The target was a MOFRL domain-containing protein from a Planctomycetaceae bacterium: MGEQLGYEVVDAGSNNTGEATDVGRGLARDCLRRSQTRGASDRPVCILSGGEPVVRLAPAGERGLGGRNQQLALAALEELSGKGGEPFPQNIVVLSGGTDGEDGPTDAAGGWASAGVAESAQRLGLVPGRFLARNDAYHFLEATGGLLKTGPTHTNVMDLRVALVG

The starting binder was a nanobody (VHH), numbered here sequentially along its chain: QVQLVESGGGLVQAGGSLRLSCVVSGSISGLNTVGWYRQAPGKQRELVAAILSSGITNYVDSVKGRFTISKDNAKKTVYLQMNSLKPEDTADYFCNLYLVRSSLGEVWGQGTQVTVSS

Structure prediction before any mutation:
């Protein structure tokens, strides 16, 4: 599928587990490393991975709305944004979603991190870390256009991550 | 078509209060995020406060504890209550309706001037 669109496909396997924030940050760092080491004539890269990460939950009275895929995507967005005002990389997109169309107790399948989402967050003064700390990724991504909404798919539940490095 | 009209600006002494209103007219779906921004002479426009469709609010540090953003969905109006005003709050104040995933993009009002005298 990715090869038919001219992408170099990297299959990262289906046993990638761990805490969703850590997984999202790790995927973002991998994308940055590949972006820094690729030449202009190289094909764009599509990284596929699976696995069901866990979410470290805030205390019950402090929790917002979200799911593990949304948490993962927002963590990737935070990591890709860098520090000190560095621009968000225009050539990187990270998507995380549940194949059944649901992510946590929300109407979204997951979310994605992109330059457009980061720009919207900056305009609104939204800080990913504050939403990550409360497991409130849904409201961040809703406001910035980063929610993945597919509706119920009535398929087997599995988490899928897609990262594109152009 | 969507239009935003700000009102409530004026001249006020330091320590005083003003309430700005942003009336949204027109019909659009899926849009509830509104931000208040300000632009002082010679400076770039900056965010002051935002209110998301969920009701979550965000404020720039310089106004936290002094300014409150709120909305009235029935009146299609967003308010900025500004208390304990300082001369550095002097600026043109603009509201902005952010249209997530819409070809319309952002919609801005014409602005309302706030002048805080020492």
């Amino acid at each position: 599928m990715g090869e038919q669109l001219g992408y170099e496909v990297v299959d990262a396997g289906s046993n990638n587990t761990g805490e969703a924030t850590d997984v999202g940050r790790g995927l973002a760092r991998d994308c940055l490393r590949r972006s820094q080491t690729r030449g202009a004539s190289d094909r764009p890269v599509c990284i596929l991975s699976g696995g069901e990460p866990v979410v470290r939950l805030a205390p019950a009275g402090e929790r917002g709305l979200g799911g593990r895929n949304q948490q993962l995507a927002l963590a990737a967005l935070e990591e890709l944004s860098g520090k000190g005002g560095e621009p968000f990389p225009q050539n990187i997109v990270v998507l995380s979603g549940g194949t059944d169309g649901e992510d946590g107790p929300t109407d979204a399948a997951g979310g994605w991190a992109s330059a457009g989402v980061a720009e919207s967050a900056q305009r609104l003064g939204l800080v990913p870390g504050r939403f990550l700390a409360r497991n409130d990724a849904y409201h961040f991504l809703e406001a910035t256009g980063g929610l993945l909404k597919t509706g119920p798919t009535h398929t087997n539940v599995m988490d899928l991550r897609v990262a594109l490095v152009g | 078509q969507v239009q935003l009209v700000e009102s409530g600006g004026g001249l006020v002494q330091a320590g005083g209060s003003l309430r700005l209103s942003c009336v949204v007219s027109g019909s659009i779906s899926g849009l509830n995020t509104v931000g208040w921004y300000r632009q002082a002479p010679g400076k770039q426009r900056e965010l002051v406060a935002a209110i998301l469709s969920s009701g979550i609010t965000n404020y720039v540090d310089s106004v936290k504890g002094r300014f409150t953003i709120s909305k009235d969905n029935a009146k299609k109006t967003v308010y900025l209550q500004m208390n304990s005003l300082k001369p550095e709050d002097t600026a043109d104040y603009f509201c902005n309706l952010y249209l997530v995933r819409s070809s319309l993009g952002e919609v801005w009002g014409q602005g309302t001037q706030v002048t805080v005298s020492s």

The site included the target's helical residues Ser120, Arg123 and Leu124, the loop residues Gly125 and Leu126, and Arg130 and Phe131 beyond them. It continued along a helical stretch from Asp136 to Thr144 and into the Gly145–Leu147 loop, with Trp112 contributed by a strand. The nanobody met this surface with all three CDRs and part of its framework. Every structure and outcome described here was computed, and none was measured.

## Mutant 1: Thr33→Asn

In the starting design, Thr33 of CDR1 packed against the target's Leu124. Replacing it with asparagine was predicted to stabilize the complex, and this mutant became the running best.

Asn33 kept the Leu124 contact, added packing on the target's Ala143 and formed a hydrogen bond to that residue's backbone. An asparagine amide reaches farther than a threonine hydroxyl, which probably let it find a polar partner among otherwise nonpolar neighbors.

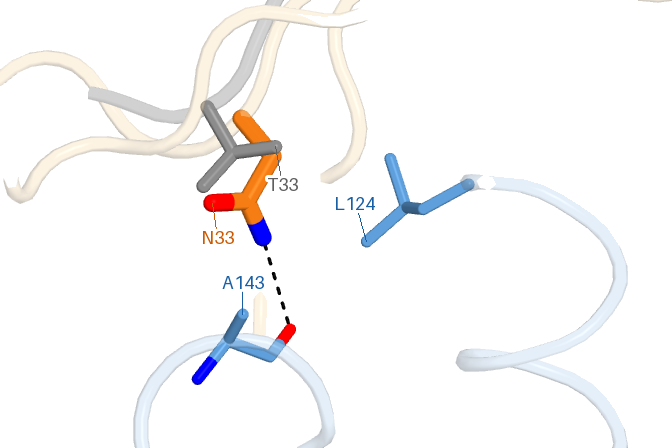
Thr33→Asn beside the target's Leu124 and Ala143, with the old side chain in gray, the new one in orange and target residues in blue. Dashes in these pictures mark polar contacts in a single prediction; a bond that most other predictions lack is treated as absent in the text.

## Mutant 2: Gly105→Arg

Gly105, in CDR3, had no consistent contact with the target. Arginine here was predicted to be neutral, so the running best kept its glycine.

Arg105 found no lasting partner either, although the binder's Tyr98 gained packing on the target's Leu124. A long, charged side chain presumably offered little where it did not engage the target.

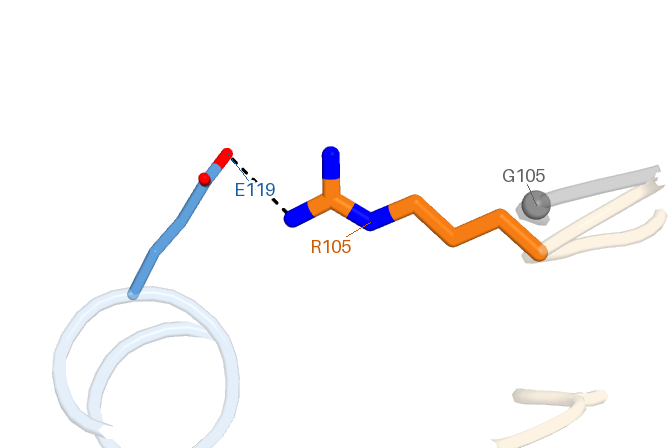
Gly105→Arg, shown with the target's Glu119.

## Mutant 3: Glu106→Thr

Glu106 of CDR3 formed a salt bridge with the target's Arg123. The threonine mutant scored about level with the running best and was not carried forward.

Short and uncharged, Thr106 only grazed Arg123. The salt bridge apparently contributed little overall, as often happens when paired charges could be solvated nearly as well by water.

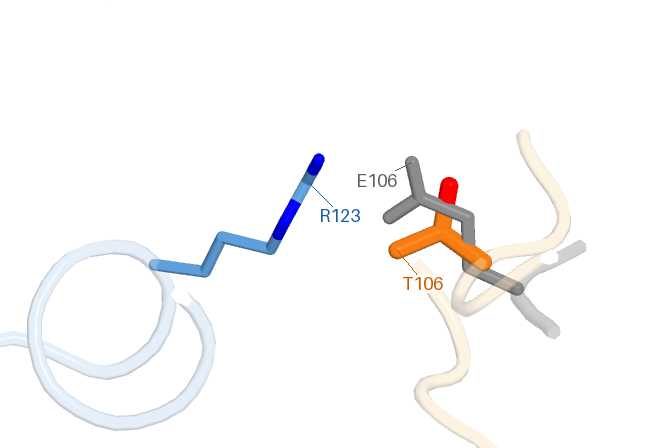
Glu106→Thr and the target's Arg123.

## Mutant 4: Val100→Gln

In the running best, Val100 of CDR3 rested against the target's Ala143. With glutamine in its place, the modelled interface deteriorated, and valine stayed.

Gln100 exchanged that packing for a hydrogen bond to the backbone of the target's Glu142. Contact with the target's Leu124 also shifted, as the binder's Leu52 gained it and framework Leu47 lost it. The new hydrogen bond probably could not compensate for the fit of a compact, nonpolar side chain.

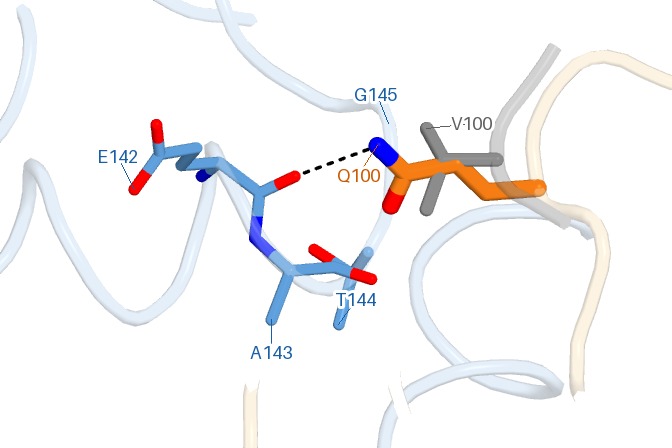
Val100→Gln beside target residues Glu142, Ala143, Thr144 and Gly145.

## Mutant 5: Leu52→Met

Leu52, in CDR2, lay against the target's Leu126 and Ala143. Changing it to methionine was predicted to impair binding, and the change was dropped.

Met52 retained these partners and also reached Leu124, while the binder's Ser54 lost its packing on the target's His139. Branched leucine may have filled this space better than a longer, more flexible chain, even though the latter touched more of the target.

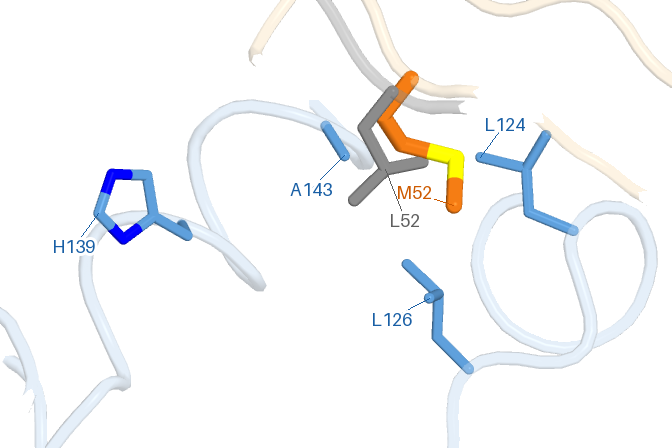
Leu52→Met among the target's Leu124, Leu126, His139 and Ala143.

## Mutant 6: Ile56→Pro

Ile56 of CDR2 packed against the target's His139. The proline mutant scored far below the running best and was discarded.

The complex could not be modelled with confidence, so there were no reliable new contacts to inspect. Proline restricts the backbone and lacks an amide hydrogen, so it may have distorted CDR2 as well as removing isoleucine's packing.

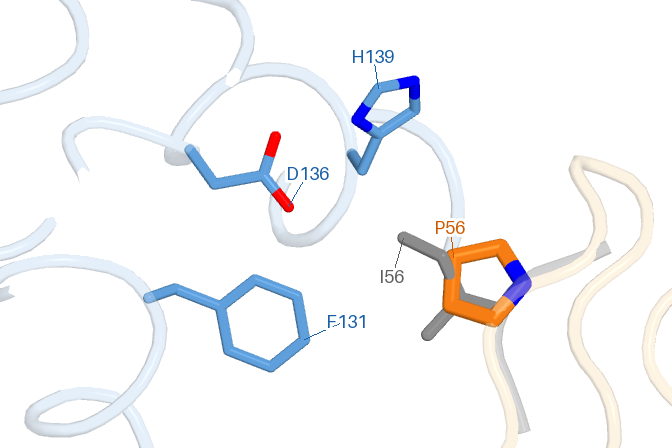
Ile56→Pro, shown with the target's Phe131, Asp136 and His139.

## Mutant 7: Ile56→His

The same isoleucine, still resting on the target's His139, was next changed to histidine. This was predicted to be deleterious, and Ile56 remained.

His56 packed on the target's Phe131 instead of His139. A flat, polar ring was probably a poor substitute for a branched aliphatic group here. Together with the proline result, this suggested that isoleucine's shape and its contact with His139 mattered.

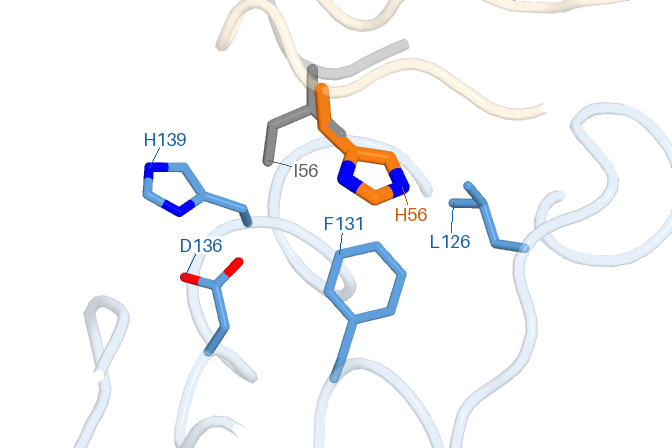
Ile56→His near the target's Leu126, Phe131, Asp136 and His139.

## Mutant 8: Ala50→Arg

Ala50, in CDR2, made only marginal contact with the target's Leu124. Arginine at this position was predicted to destabilize the complex severely and was not kept.

No dependable binding arrangement emerged. One plausible explanation was that alanine occupied a tight space beside a hydrophobic target residue, with no room for a large, charged group. A sparse contact need not mean that there is space to fill.

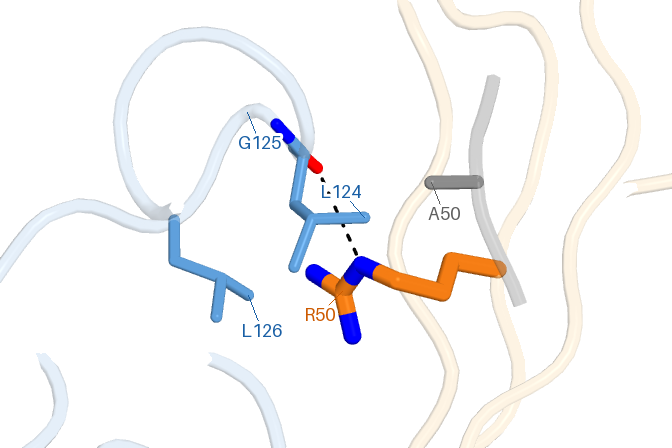
Ala50→Arg beside the target's Leu124, Gly125 and Leu126.

## Mutant 9: Arg101→Tyr

Arg101 of CDR3 hydrogen-bonded to the backbone of the target's Gly145 and Leu147. The tyrosine mutant scored about the same as the running best, which therefore retained arginine.

Tyr101 gave up the hydrogen bonds and packed on Gly145. Elsewhere, the binder's Ala50 gained packing on the target's Leu124, and Val100 on the target's Thr144. The added packing may have roughly offset the lost polar interactions.

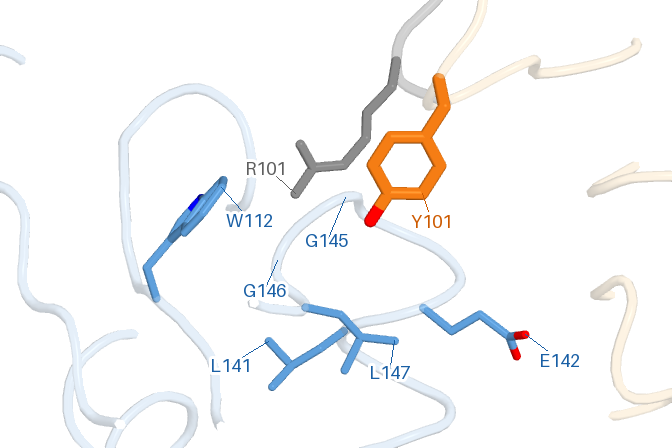
Arg101→Tyr with the target's Trp112, Leu141, Glu142 and Gly145–Leu147 loop.

## Mutant 10: Ser53→Pro

Ser53, in CDR2, only brushed the target's Glu142. With proline there, the modelled interface improved, and the mutant, now carrying both Asn33 and Pro53, became the running best.

Pro53 itself made just glancing contact with Glu142 and Ala143. The clearer gains were in CDR3, where Tyr98 packed on the target's Leu124 and Val100 extended to the target's Thr144 and Gly145. The benefit was therefore probably indirect, with proline holding CDR2 in a shape that helped the nanobody settle against the site.

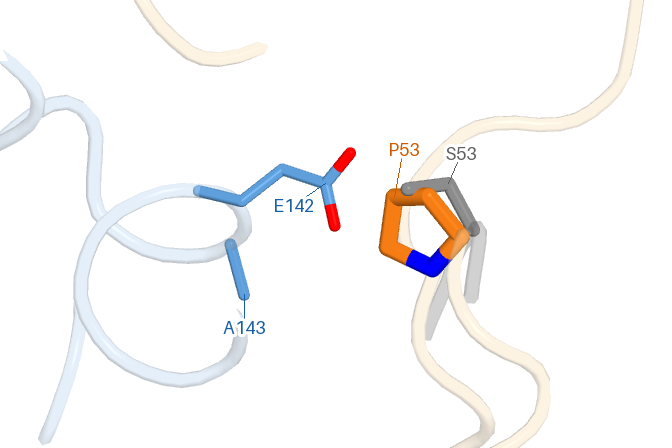
Ser53→Pro next to the target's Glu142 and Ala143.

## Mutant 11: Arg101→Met

In this running best, the binder's Arg101 packed on the target's Trp112 and Gly145 and hydrogen-bonded to the backbone of Gly145 and Leu147. Methionine was predicted to impair binding, so arginine stayed.

Met101 kept only the packing on Gly145. It offered a long chain but lacked arginine's hydrogen-bond donors. Tyrosine had also lost the hydrogen bonds, but its mutant had gained packing elsewhere, and the absence of such compensation may explain the difference.

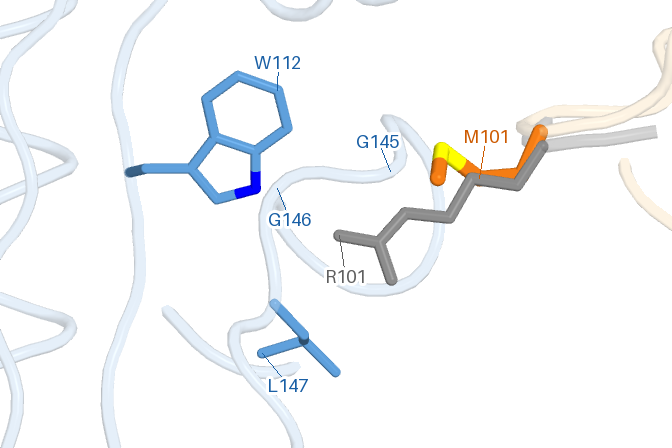
Arg101→Met beside the target's Trp112, Gly145, Gly146 and Leu147.

## Mutant 12: Asn58→Tyr

Asn58 of CDR2 made hydrogen bonds to the backbone of the target's Leu124 and Gly125. Changing it to tyrosine was predicted to be strongly deleterious, and the running best was unchanged.

The prediction did not yield a trustworthy placement of the binder. Backbone groups demand precise distances and angles from their partners, and a bulky aromatic ring probably could neither reproduce the amide's bonds nor fit in its place.

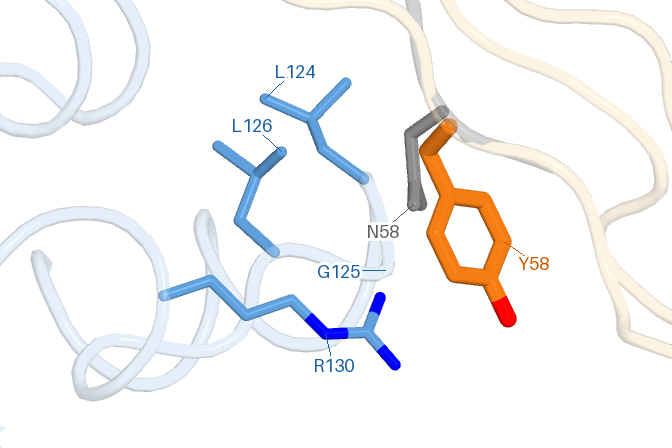
Asn58→Tyr, overlaid on the earlier design's pose, with the target's Leu124, Gly125, Leu126 and Arg130.

## Mutant 13: Val100→His

Val100 of CDR3 now packed across the target's Ala143, Thr144 and Gly145. The histidine mutant scored below the running best and was set aside.

His100 still touched Thr144 and Gly145 but lost Ala143. The neighboring binder residue, Arg101, also lost its packing on Gly145 and its hydrogen bonds to the target backbone. Glutamine and histidine had both forfeited Ala143, suggesting that larger polar groups sat less snugly here than valine.

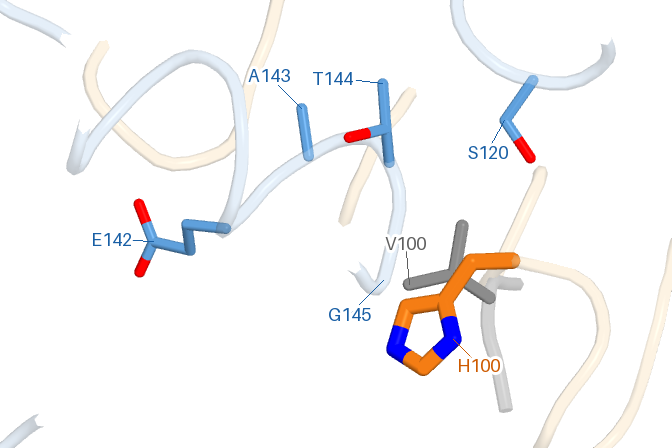
Val100→His with the target's Ser120 and Glu142 through Gly145.

## Mutant 14: Asn33→Val

Asn33 of CDR1 packed on the target's Leu124 and Ala143 and hydrogen-bonded to the Ala143 backbone. With valine substituted, the modelled interface deteriorated sharply, and asparagine was retained.

Val33 touched only Leu124, as the original threonine had. The binder's Tyr98 lost its contact with Leu124, and Val100 lost Thr144 and Gly145, although Asn58 gained packing on the target's Leu126. Neither β-branched residue engaged Ala143, supporting the inference that asparagine's reach and hydrogen bond helped seat the binder.

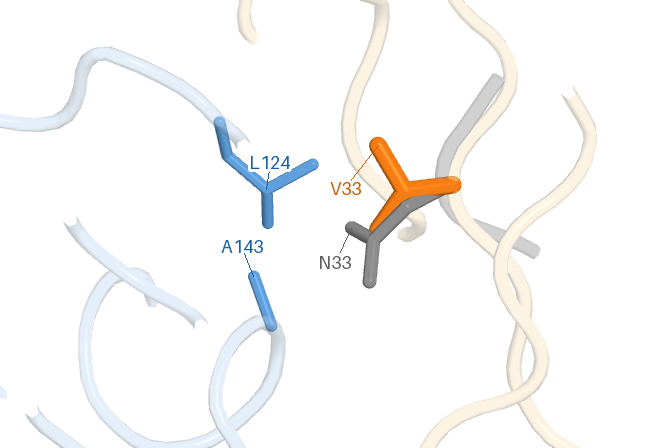
Asn33→Val beside the target's Leu124 and Ala143.

## Mutant 15: Leu52→Met

Methionine was tried again at position 52 of CDR2, now next to Pro53, where leucine still packed on the target's Leu126 and Ala143. The change was predicted to destabilize the complex greatly and was not adopted.

Met52 touched the same target residues as leucine, so the contacts did not explain the loss. The penalty was larger than before, perhaps because a stiffer loop accommodated methionine less easily.

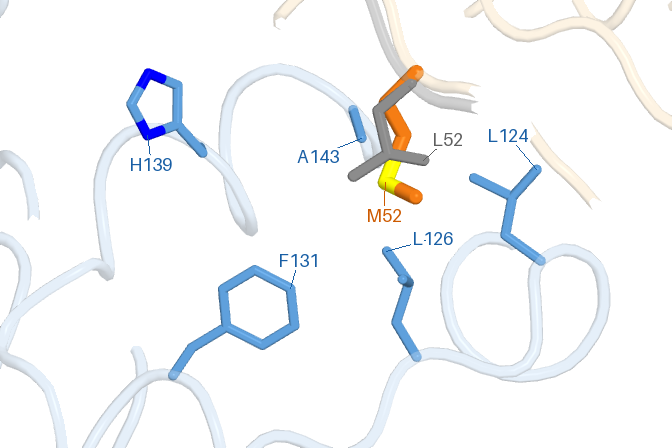
Leu52→Met with the target's Leu124, Leu126, Phe131, His139 and Ala143.

## The resulting design

The best design overall was mutant 10, combining Thr33→Asn and Ser53→Pro: QVQLVESGGGLVQAGGSLRLSCVVSGSISGLNNVGWYRQAPGKQRELVAAILPSGITNYVDSVKGRFTISKDNAKKTVYLQMNSLKPEDTADYFCNLYLVRSSLGEVWGQGTQVTVSS

It scored far above the starting nanobody, although its interface was predicted with only moderate confidence.

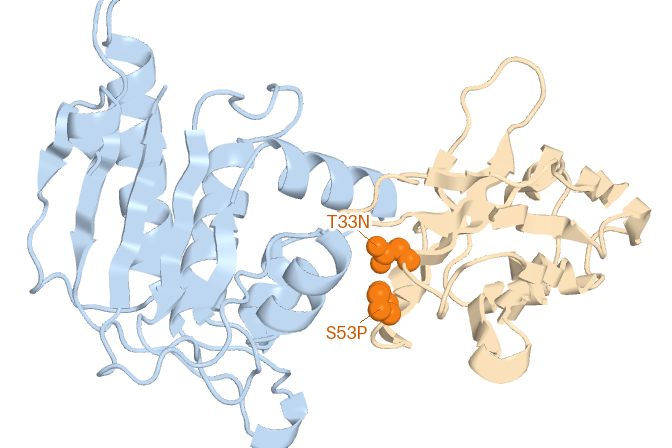
The whole final complex, with the target in pale blue, the binder in pale orange and the side chains that differ from the start as orange spheres.

## What this target wants from a binder

The predictions favored polar side chains that matched the target's exposed backbone: Asn33 at Ala143, Asn58 at Leu124 and Gly125, and Arg101 at Gly145 and Leu147, although tyrosine did about as well at 101. Around these, they favored branched aliphatic packing, with Leu52 on Leu126 and Ala143, Ile56 on Phe131 and His139, and Val100 on Ala143 through Gly145. Proline at binder position 53 seemed to support this arrangement indirectly.

The binder's Tyr37, Leu47 and Tyr98 engaged the target's Ser120–Leu124 stretch, and Ser54 touched His139, but none was varied, so their importance remained untested. Positions 105 and 106 tolerated the changes tried, even the loss of a salt bridge.

The predictions argued against bulky replacements for Ala50 or Asn58, valine at 33, methionine at 52 or 101, proline or histidine at 56, and larger polar residues at 100. Overall, they favored close shape matching and well-placed hydrogen bonds to the target backbone over added size or charge.